Researcher: The target is a DUF7352 domain-containing protein from Rhodococcus: MTIRTRVHRTEIPITDETVQTLRGYRRAIAVAPSRRAPTECLEVWYECADIDEDMTVRFHVHGTGHPFTHDRINAPHVGTVFTHDSQLVWHVYAEYPVSEALQ

The starting design is a 90-residue minibinder: MKLTEENKRKIAAHLEKKMPGITEEQKRILYEIIEELAEIYRASGGRYPLYDLELKAEELMAERIPELSAKQIAILGPLVIHHVVALVQQ

The two are predicted to dock like this:
Amino acid sequence: MTIRTRVHRTEIPITDETVQTLRGYRRAIAVAPSRRAPTECLEVWYECADIDEDMTVRFHVHGTGHPFTHDRINAPHVGTVFTHDSQLVWHVYAEYPVSEALQ
Amino acid sequence: MKLTEENKRKIAAHLEKKMPGITEEQKRILYEIIEELAEIYRASGGRYPLYDLELKAEELMAERIPELSAKQIAILGPLVIHHVVALVQQ
């Protein structure tokens, strides 16, 4: 009954909000500074189902002390990352995804 | 909470797109699941975690529509949740 899943990776810029369409996306599970561009981007790992369905997900990146403008109940915390030699701290959240066909 | 006929028409169109060949009985069961979960979501004031609600939807689909494959349930889960949220927010 349980569908097989695996972990994929995407890259998001360090900006307040980023929307991505990801095949089979179920949930984000980890985040780190990008190995390619550690001061401009984050890498996000996410669980994927083995299905031909594109899911739209909104990521939020917040600096410490900044007020939230999104619903945290349905945007679970993914992780907290440090950039710029640990001078900047970012808290990352990922909203529950939307199927592209239900836009 | 109860789906209107307009709600059901929209849901049916999405279901037929995602699952060509879906039966009228399967749609009827999915409407009931959506209504049941919408009541839970409404009663929580929209604070029930949607990932948890999706797990409940998947369990109900597996129980009540046992002919659905794991892939079909994975495809229908987000569709069901979308319509649950839409019903509560209308």
């Amino acid at each position: 009954m349980t569908i097989r899943t695996r972990v994929h990776r995407t890259e998001i810029p360090i900006t307040d909000e980023t929307v991505q369409t990801l095949r089979g996306y179920r949930r984000a599970i980890a985040v780190a500074p990008s190995r390619r561009a550690p001061t401009e981007c984050l890498e996000v790992w996410y669980e994927c189902a083995d299905i031909d369905e594109d899911m739209t997900v909104r990521f939020h990146v917040h600096g410490t002390g900044h007020p939230f403008t999104h619903d945290r109940i349905n945007a679970p915390h993914v992780g907290t990352v440090f950039t710029h030699d640990s001078q900047l701290v970012w808290h990352v959240y990922a909203e529950y995804p939307v199927s592209e066909a239900l836009q | 909470m109860k789906l209107t006929e307009e709600n059901k028409r929209k849901i049916a169109a999405h279901l037929e797109k995602k699952m060509p060949g879906i039966t009228e009985e399967q749609k009827r069961i999915l409407y009931e699941i959506i209504e049941e979960l919408a009541e839970i979501y409404r009663a929580s004031g929209g604070r029930y975690p949607l990932y948890d609600l999706e797990l409940k939807a998947e369990e109900l689909m597996a129980e009540r529509i046992p002919e659905l494959s794991a892939k079909q349930i994975a495809i229908l889960g987000p569709l069901v949740i979308h319509h649950v949220v839409a019903l509560v927010q209308q």

Where do they meet?

Modeller: The site includes the target's N-terminus, strand residues Arg26 and Arg27, loops around Ile51, Asn74 and Tyr96, and helical Leu102. The binder mainly uses helices 3 and 4, plus part of helix 1. All structures and binding changes here are computed by a model, not measured.

Researcher: The first round pairs L50I and E54W in helix 3. Leu50 packs against target Asn74 and Tyr96, with a backbone hydrogen bond to Asn74, while Glu54 hydrogen-bonds to Tyr96. What happens?

Modeller: The pair is predicted to bind worse. The pose shifts and both hydrogen bonds disappear, with Trp54 lying against target Arg26 and Pro97. Its bulk may displace the helix, but either replacement could be responsible.

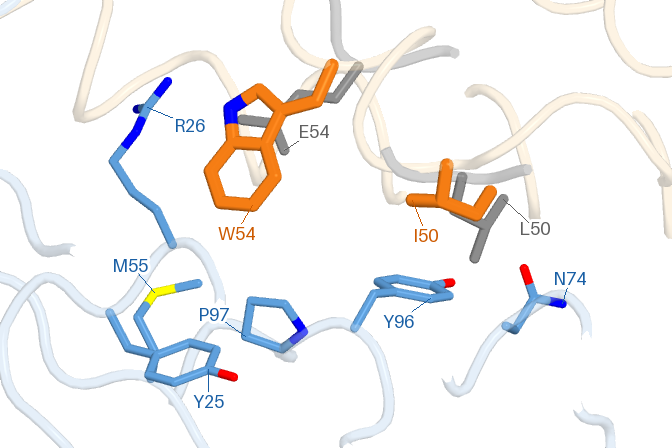
L50I and E54W near Arg26, Asn74 and Tyr96, with old side chains gray, new ones orange and target residues blue. In every panel, a dashed line is a polar contact in that particular model; only those that persist from model to model count as bonds in the text.

Researcher: What about H14Y in helix 1, where histidine rests on target Leu102?

Modeller: That is a predicted gain, and it becomes the parent sequence. Tyr14 covers target Ala101 as well as Leu102 and hydrogen-bonds to Glu53. The larger ring probably suits this nonpolar patch.

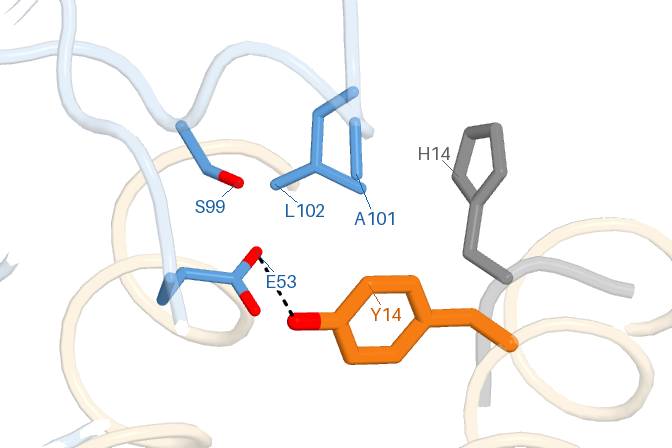
H14Y beside target Glu53, Ala101 and Leu102.

Researcher: And K71E in helix 4? The lysine lies against target Ile3 and Ile51.

Modeller: The calculation disfavors it. Glu71 keeps only the Ile51 contact, and its negative charge may be unwelcome near target Asp50.

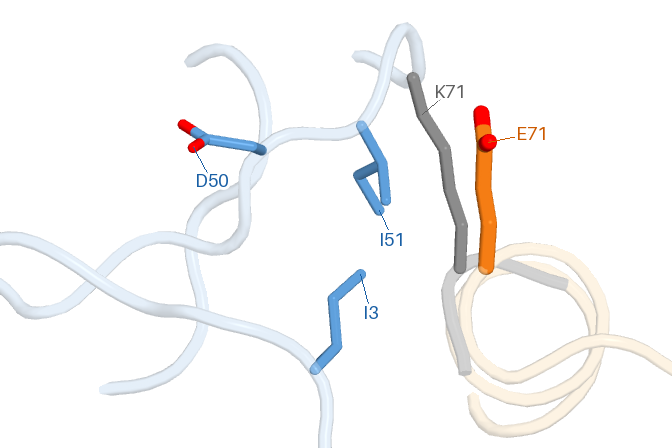
K71E with target Ile3, Asp50 and Ile51.

Researcher: Next come A70G and H82A, both in helix 4. Ala70 packs against target Met1, Thr2 and Ile3, and His82 against Leu102.

Modeller: The predicted loss is large. Gly70 only grazes target Ile3, while Ala82 still reaches Leu102. Glycine removes packing and tends to destabilize helices, though the two effects aren't separated.

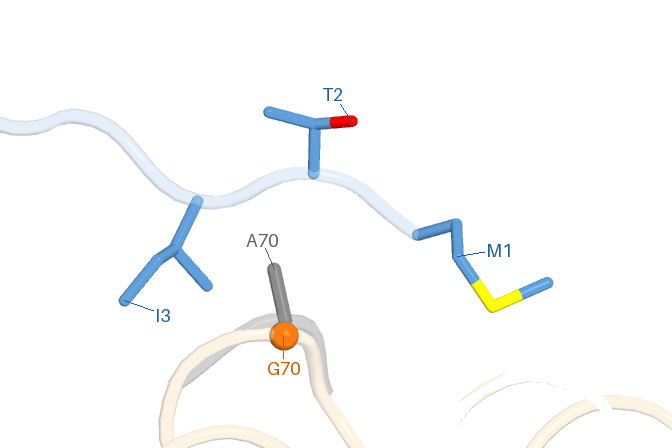
A70G beside target Met1, Thr2 and Ile3.

Researcher: Suppose K71A joins I81L. Lys71 has its two target isoleucines, and Ile81 meets target Tyr96.

Modeller: That design is expected to be a much weaker binder. Both new residues nearly lose touch with those partners. Alanine is presumably too short and leucine differently shaped, but their shares are unknown.

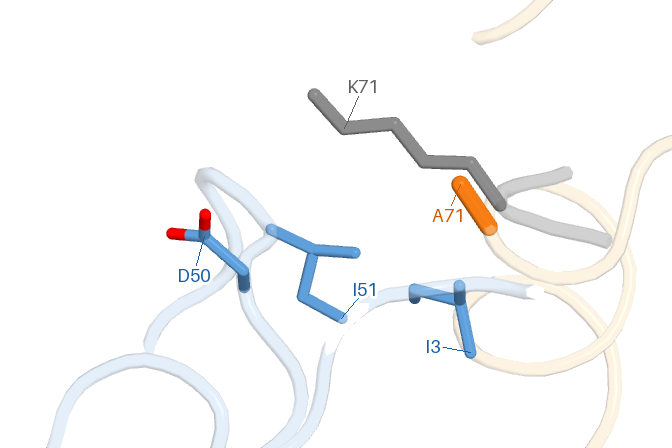
K71A near target Ile3, Asp50 and Ile51.

Researcher: How does Y51F fare? This helix 3 tyrosine hydrogen-bonds to the backbone of target Arg26 and packs against Arg27, Pro76, Tyr96 and Pro97.

Modeller: It is predicted to bind better, so the parent sequence now carries H14Y and Y51F. Phe51 gives up the hydrogen bond but keeps the packing and adds target Glu95. Binder Glu54 gains a salt bridge to target Arg26, and Lys71 settles against target Asp50, although Tyr14 loses its hydrogen bond. The ring seems to matter more than the hydroxyl here.

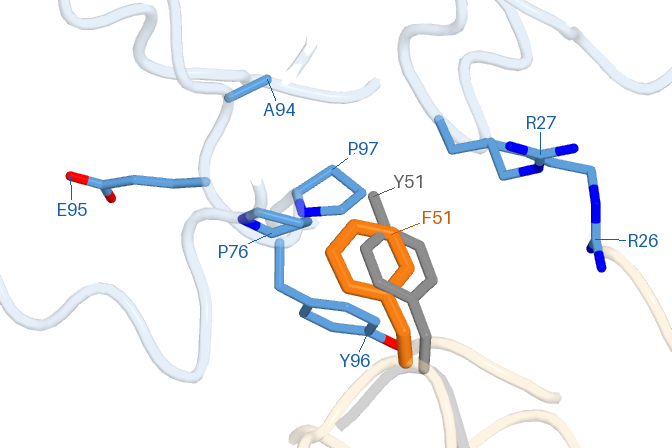
Y51F among target Arg26, Arg27, Pro76, Glu95, Tyr96 and Pro97.

Researcher: What does K71E do in this parent sequence, where Lys71 touches target Ile51 and forms a salt bridge with Asp50?

Modeller: It brings a large predicted loss. Glu71 retains Ile51, but the salt bridge is gone, and like charges probably repel.

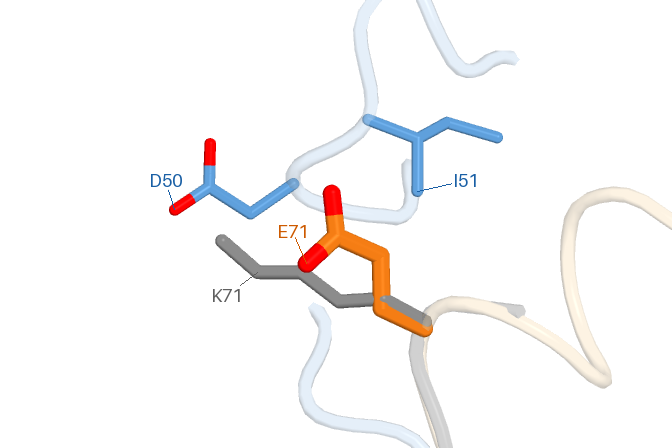
K71E facing target Asp50 and Ile51.

Researcher: And K71E with A74L, whose alanine sits against target Ile3 and Ile51?

Modeller: Binding is again predicted to be far worse. Glu71 touches both isoleucines without a salt bridge, and Leu74 contacts only Ile3. K71E alone is already costly, so this says little about leucine.

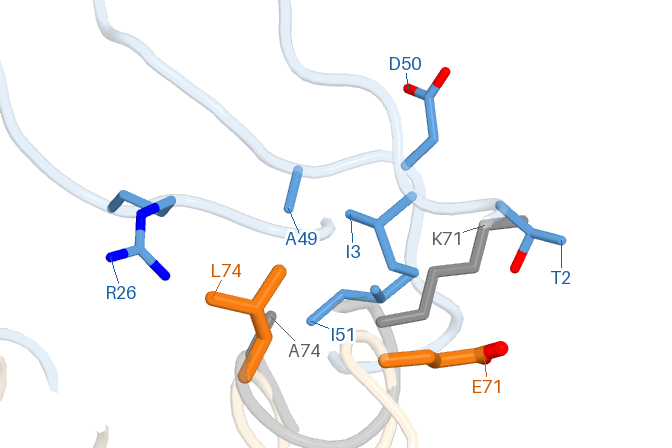
K71E and A74L near target Ile3, Asp50 and Ile51.

Researcher: R47E changes a binder loop residue that leans on target Ile73. What follows?

Modeller: A weaker binder is expected. Glu47 scarcely reaches Ile73, suggesting that arginine's longer chain supplies useful packing.

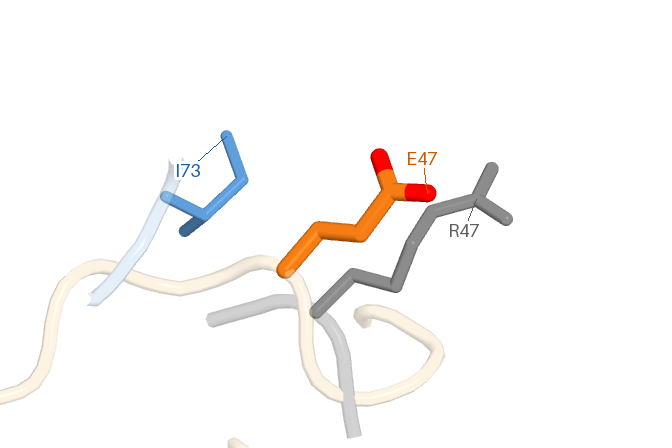
R47E beside target Ile73.

Researcher: What of I11V in helix 1? Ile11 has no lasting contact with the target.

Modeller: It is strongly disfavored by the calculation. Val11 makes none either, and the small contact shifts elsewhere don't explain the result. Packing within the binder may suffer.

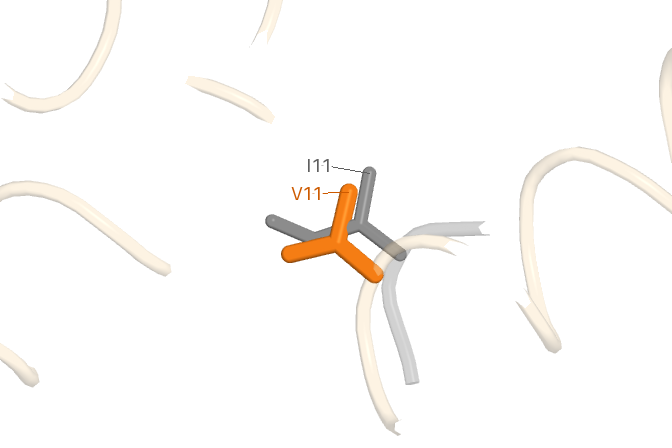
I11V, with no target residue close enough to be drawn.

Researcher: Take H82R, where the histidine touches target Leu102.

Modeller: The model predicts much worse binding. Arg82 still touches Leu102, so the contacts give no clear explanation. A charged group may fit poorly beside that hydrophobic residue.

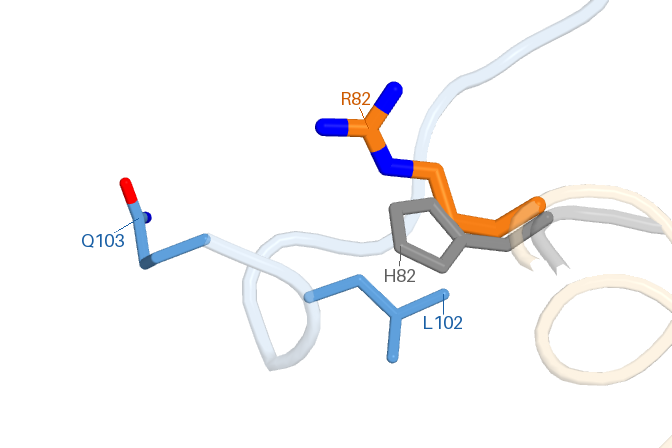
H82R near target Leu102 and Gln103.

Researcher: E39R reverses a charge in helix 2, at a position without steady target contact. Does it matter?

Modeller: It gives a predicted loss. Arg39 also stays clear of the target, while binder Phe51 slips off target Pro76 and Glu95. Any effect is probably indirect.

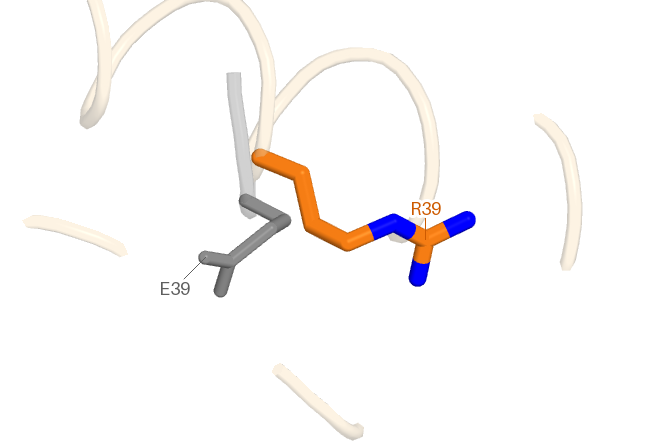
E39R, with no target residue near enough to show.

Researcher: How about Y14S, with the tyrosine currently packed on target Leu102?

Modeller: Expect a weaker binder. Ser14 only brushes Leu102. Together with H14Y, this suggests that the patch rewards a large ring.

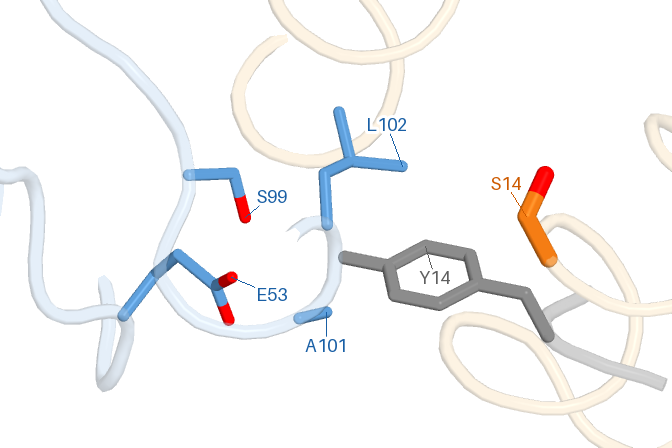
Y14S with target Glu53, Ala101 and Leu102.

Researcher: And K18E? This helix 1 lysine forms a salt bridge with target Glu53.

Modeller: A large loss is predicted. Glu18 holds no steady target contact, plausibly because the acidic loop now repels it.

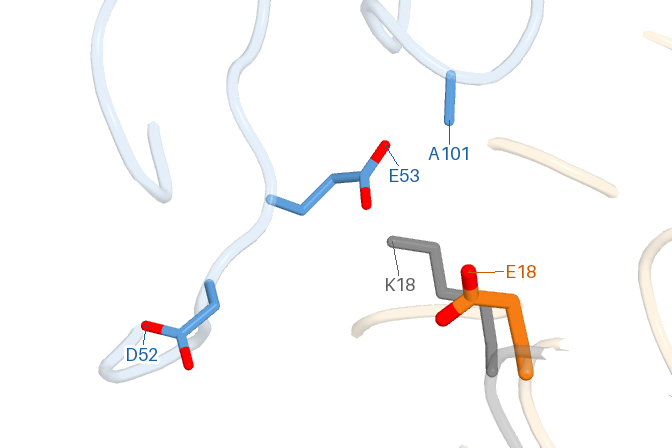
K18E near target Asp52, Glu53 and Ala101.

Researcher: In helix 3, Glu58 touches target Ile3 and forms a salt bridge with Arg26. What does E58W do?

Modeller: It is predicted to bind far worse. Trp58 packs against both residues, but that apparently cannot replace the charge pairing.

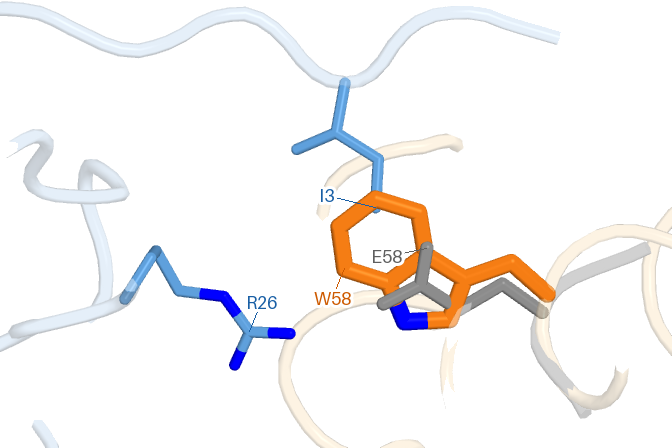
E58W beside target Ile3 and Arg26.

Researcher: Then E58Q, at the same salt bridge?

Modeller: The calculation strongly disfavors this too. Gln58 hardly meets target Arg26, and binder Lys71 loses its bridge to target Asp50. Since glutamine is about the size of glutamate, the negative charge is probably what counts.

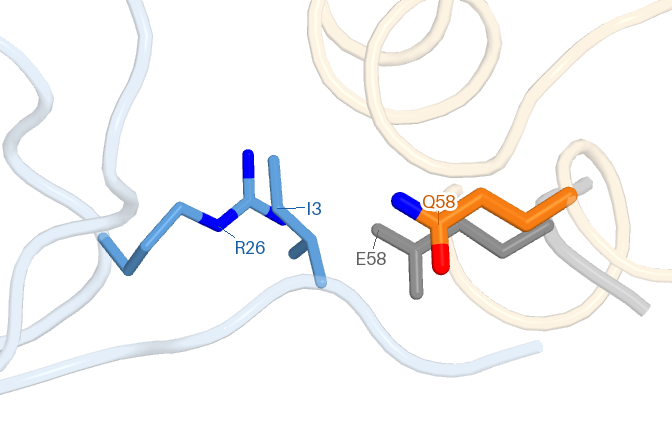
E58Q beside target Ile3 and Arg26.

Researcher: Consider F51Y with E54Q. Phe51 packs against target Arg27, Pro76, Glu95, Tyr96 and Pro97. Glu54 pairs with target Arg26 and hydrogen-bonds to Tyr96.

Modeller: Together they give a predicted gain and enter the parent sequence. Tyr51 now hydrogen-bonds to Arg26 and packs against Arg26 and Arg27. Gln54 keeps the Tyr96 bond without the salt bridge. This design differs from the earlier H14Y parent only by E54Q, so glutamine is favored alongside Tyr51, perhaps because it lets the tyrosine engage Arg26 differently.

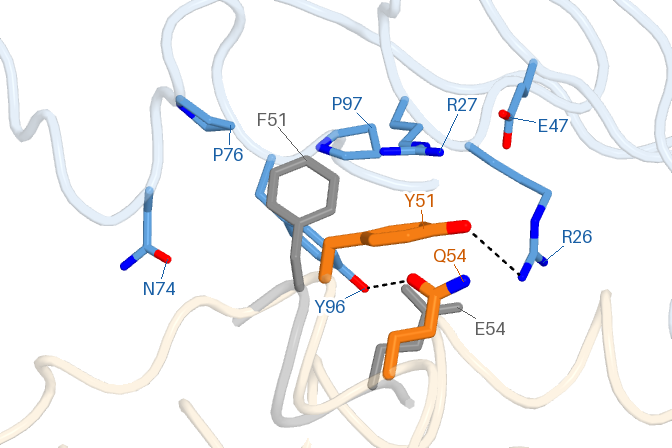
F51Y and E54Q among target Arg26, Arg27 and Tyr96.

Researcher: What about Q54G with L79P? Gln54 bonds to target Tyr96, and Leu79 in helix 4 packs against target Leu102.

Modeller: This is expected to be a far weaker binder. Gly54 loses the hydrogen bond, Pro79 touches target Ser99 and Leu102, and binder Tyr51 lets go of target Arg26. Both replacements can disrupt helices, so neither takes sole blame.

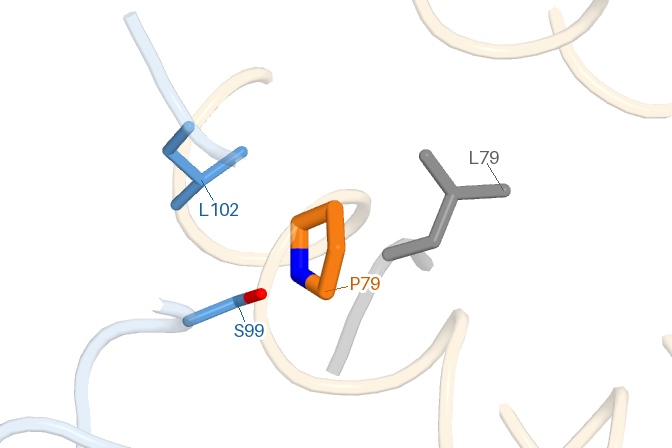
L79P near target Ser99 and Leu102.

Researcher: And L55K, where the helix 3 leucine just grazes target Arg26?

Modeller: Binding is predicted to worsen. Lys55 has no stable target contact, and binder Tyr51 shifts its hydrogen bond to the backbone of target Arg26. A positive charge near that arginine may be unfavorable.

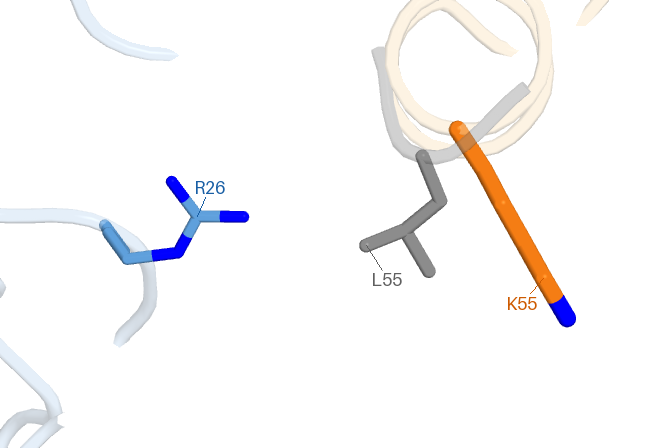
L55K beside target Arg26.

Researcher: Which design comes out best overall?

Modeller: The one carrying H14Y and E54Q, with Tyr51 restored. It is predicted to bind far better than the start, with a confidently modelled interface. Its sequence is: MKLTEENKRKIAAYLEKKMPGITEEQKRILYEIIEELAEIYRASGGRYPLYDLQLKAEELMAERIPELSAKQIAILGPLVIHHVVALVQQ

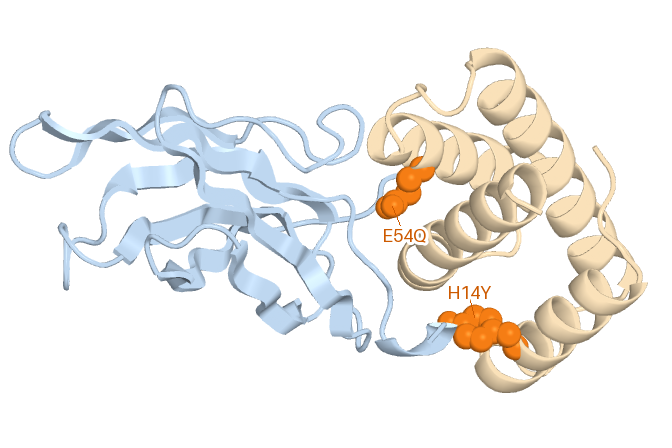
The final complex, with the target pale blue, the binder pale orange and side chains that differ from the start as orange spheres.

Researcher: So what does this target want from a binder?

Modeller: The predictions favor complementary charges: binder Lys18 for target Glu53, Lys71 for target Asp50, and Glu58 for target Arg26. They favor aromatic rings at binder position 14, over target Ala101 and Leu102, and at 51, beside target Arg27. With Tyr51, position 54 does best with a neutral hydrogen-bonding partner for target Tyr96.

Around these, binder Ala70 and Ala74 fit against the target's N-terminus, Leu50 and Ile81 meet its Tyr96, and Leu79 and His82 meet its Leu102, though most of these are changed only in pairs. The predictions argue against reversing or removing the paired charges, adding positive charge at 55 or 82, and probably placing glycine or proline in the contact helices. They also favor keeping binder Arg47, along with Ile11 and Glu39, even though those two make no steady contact with the target.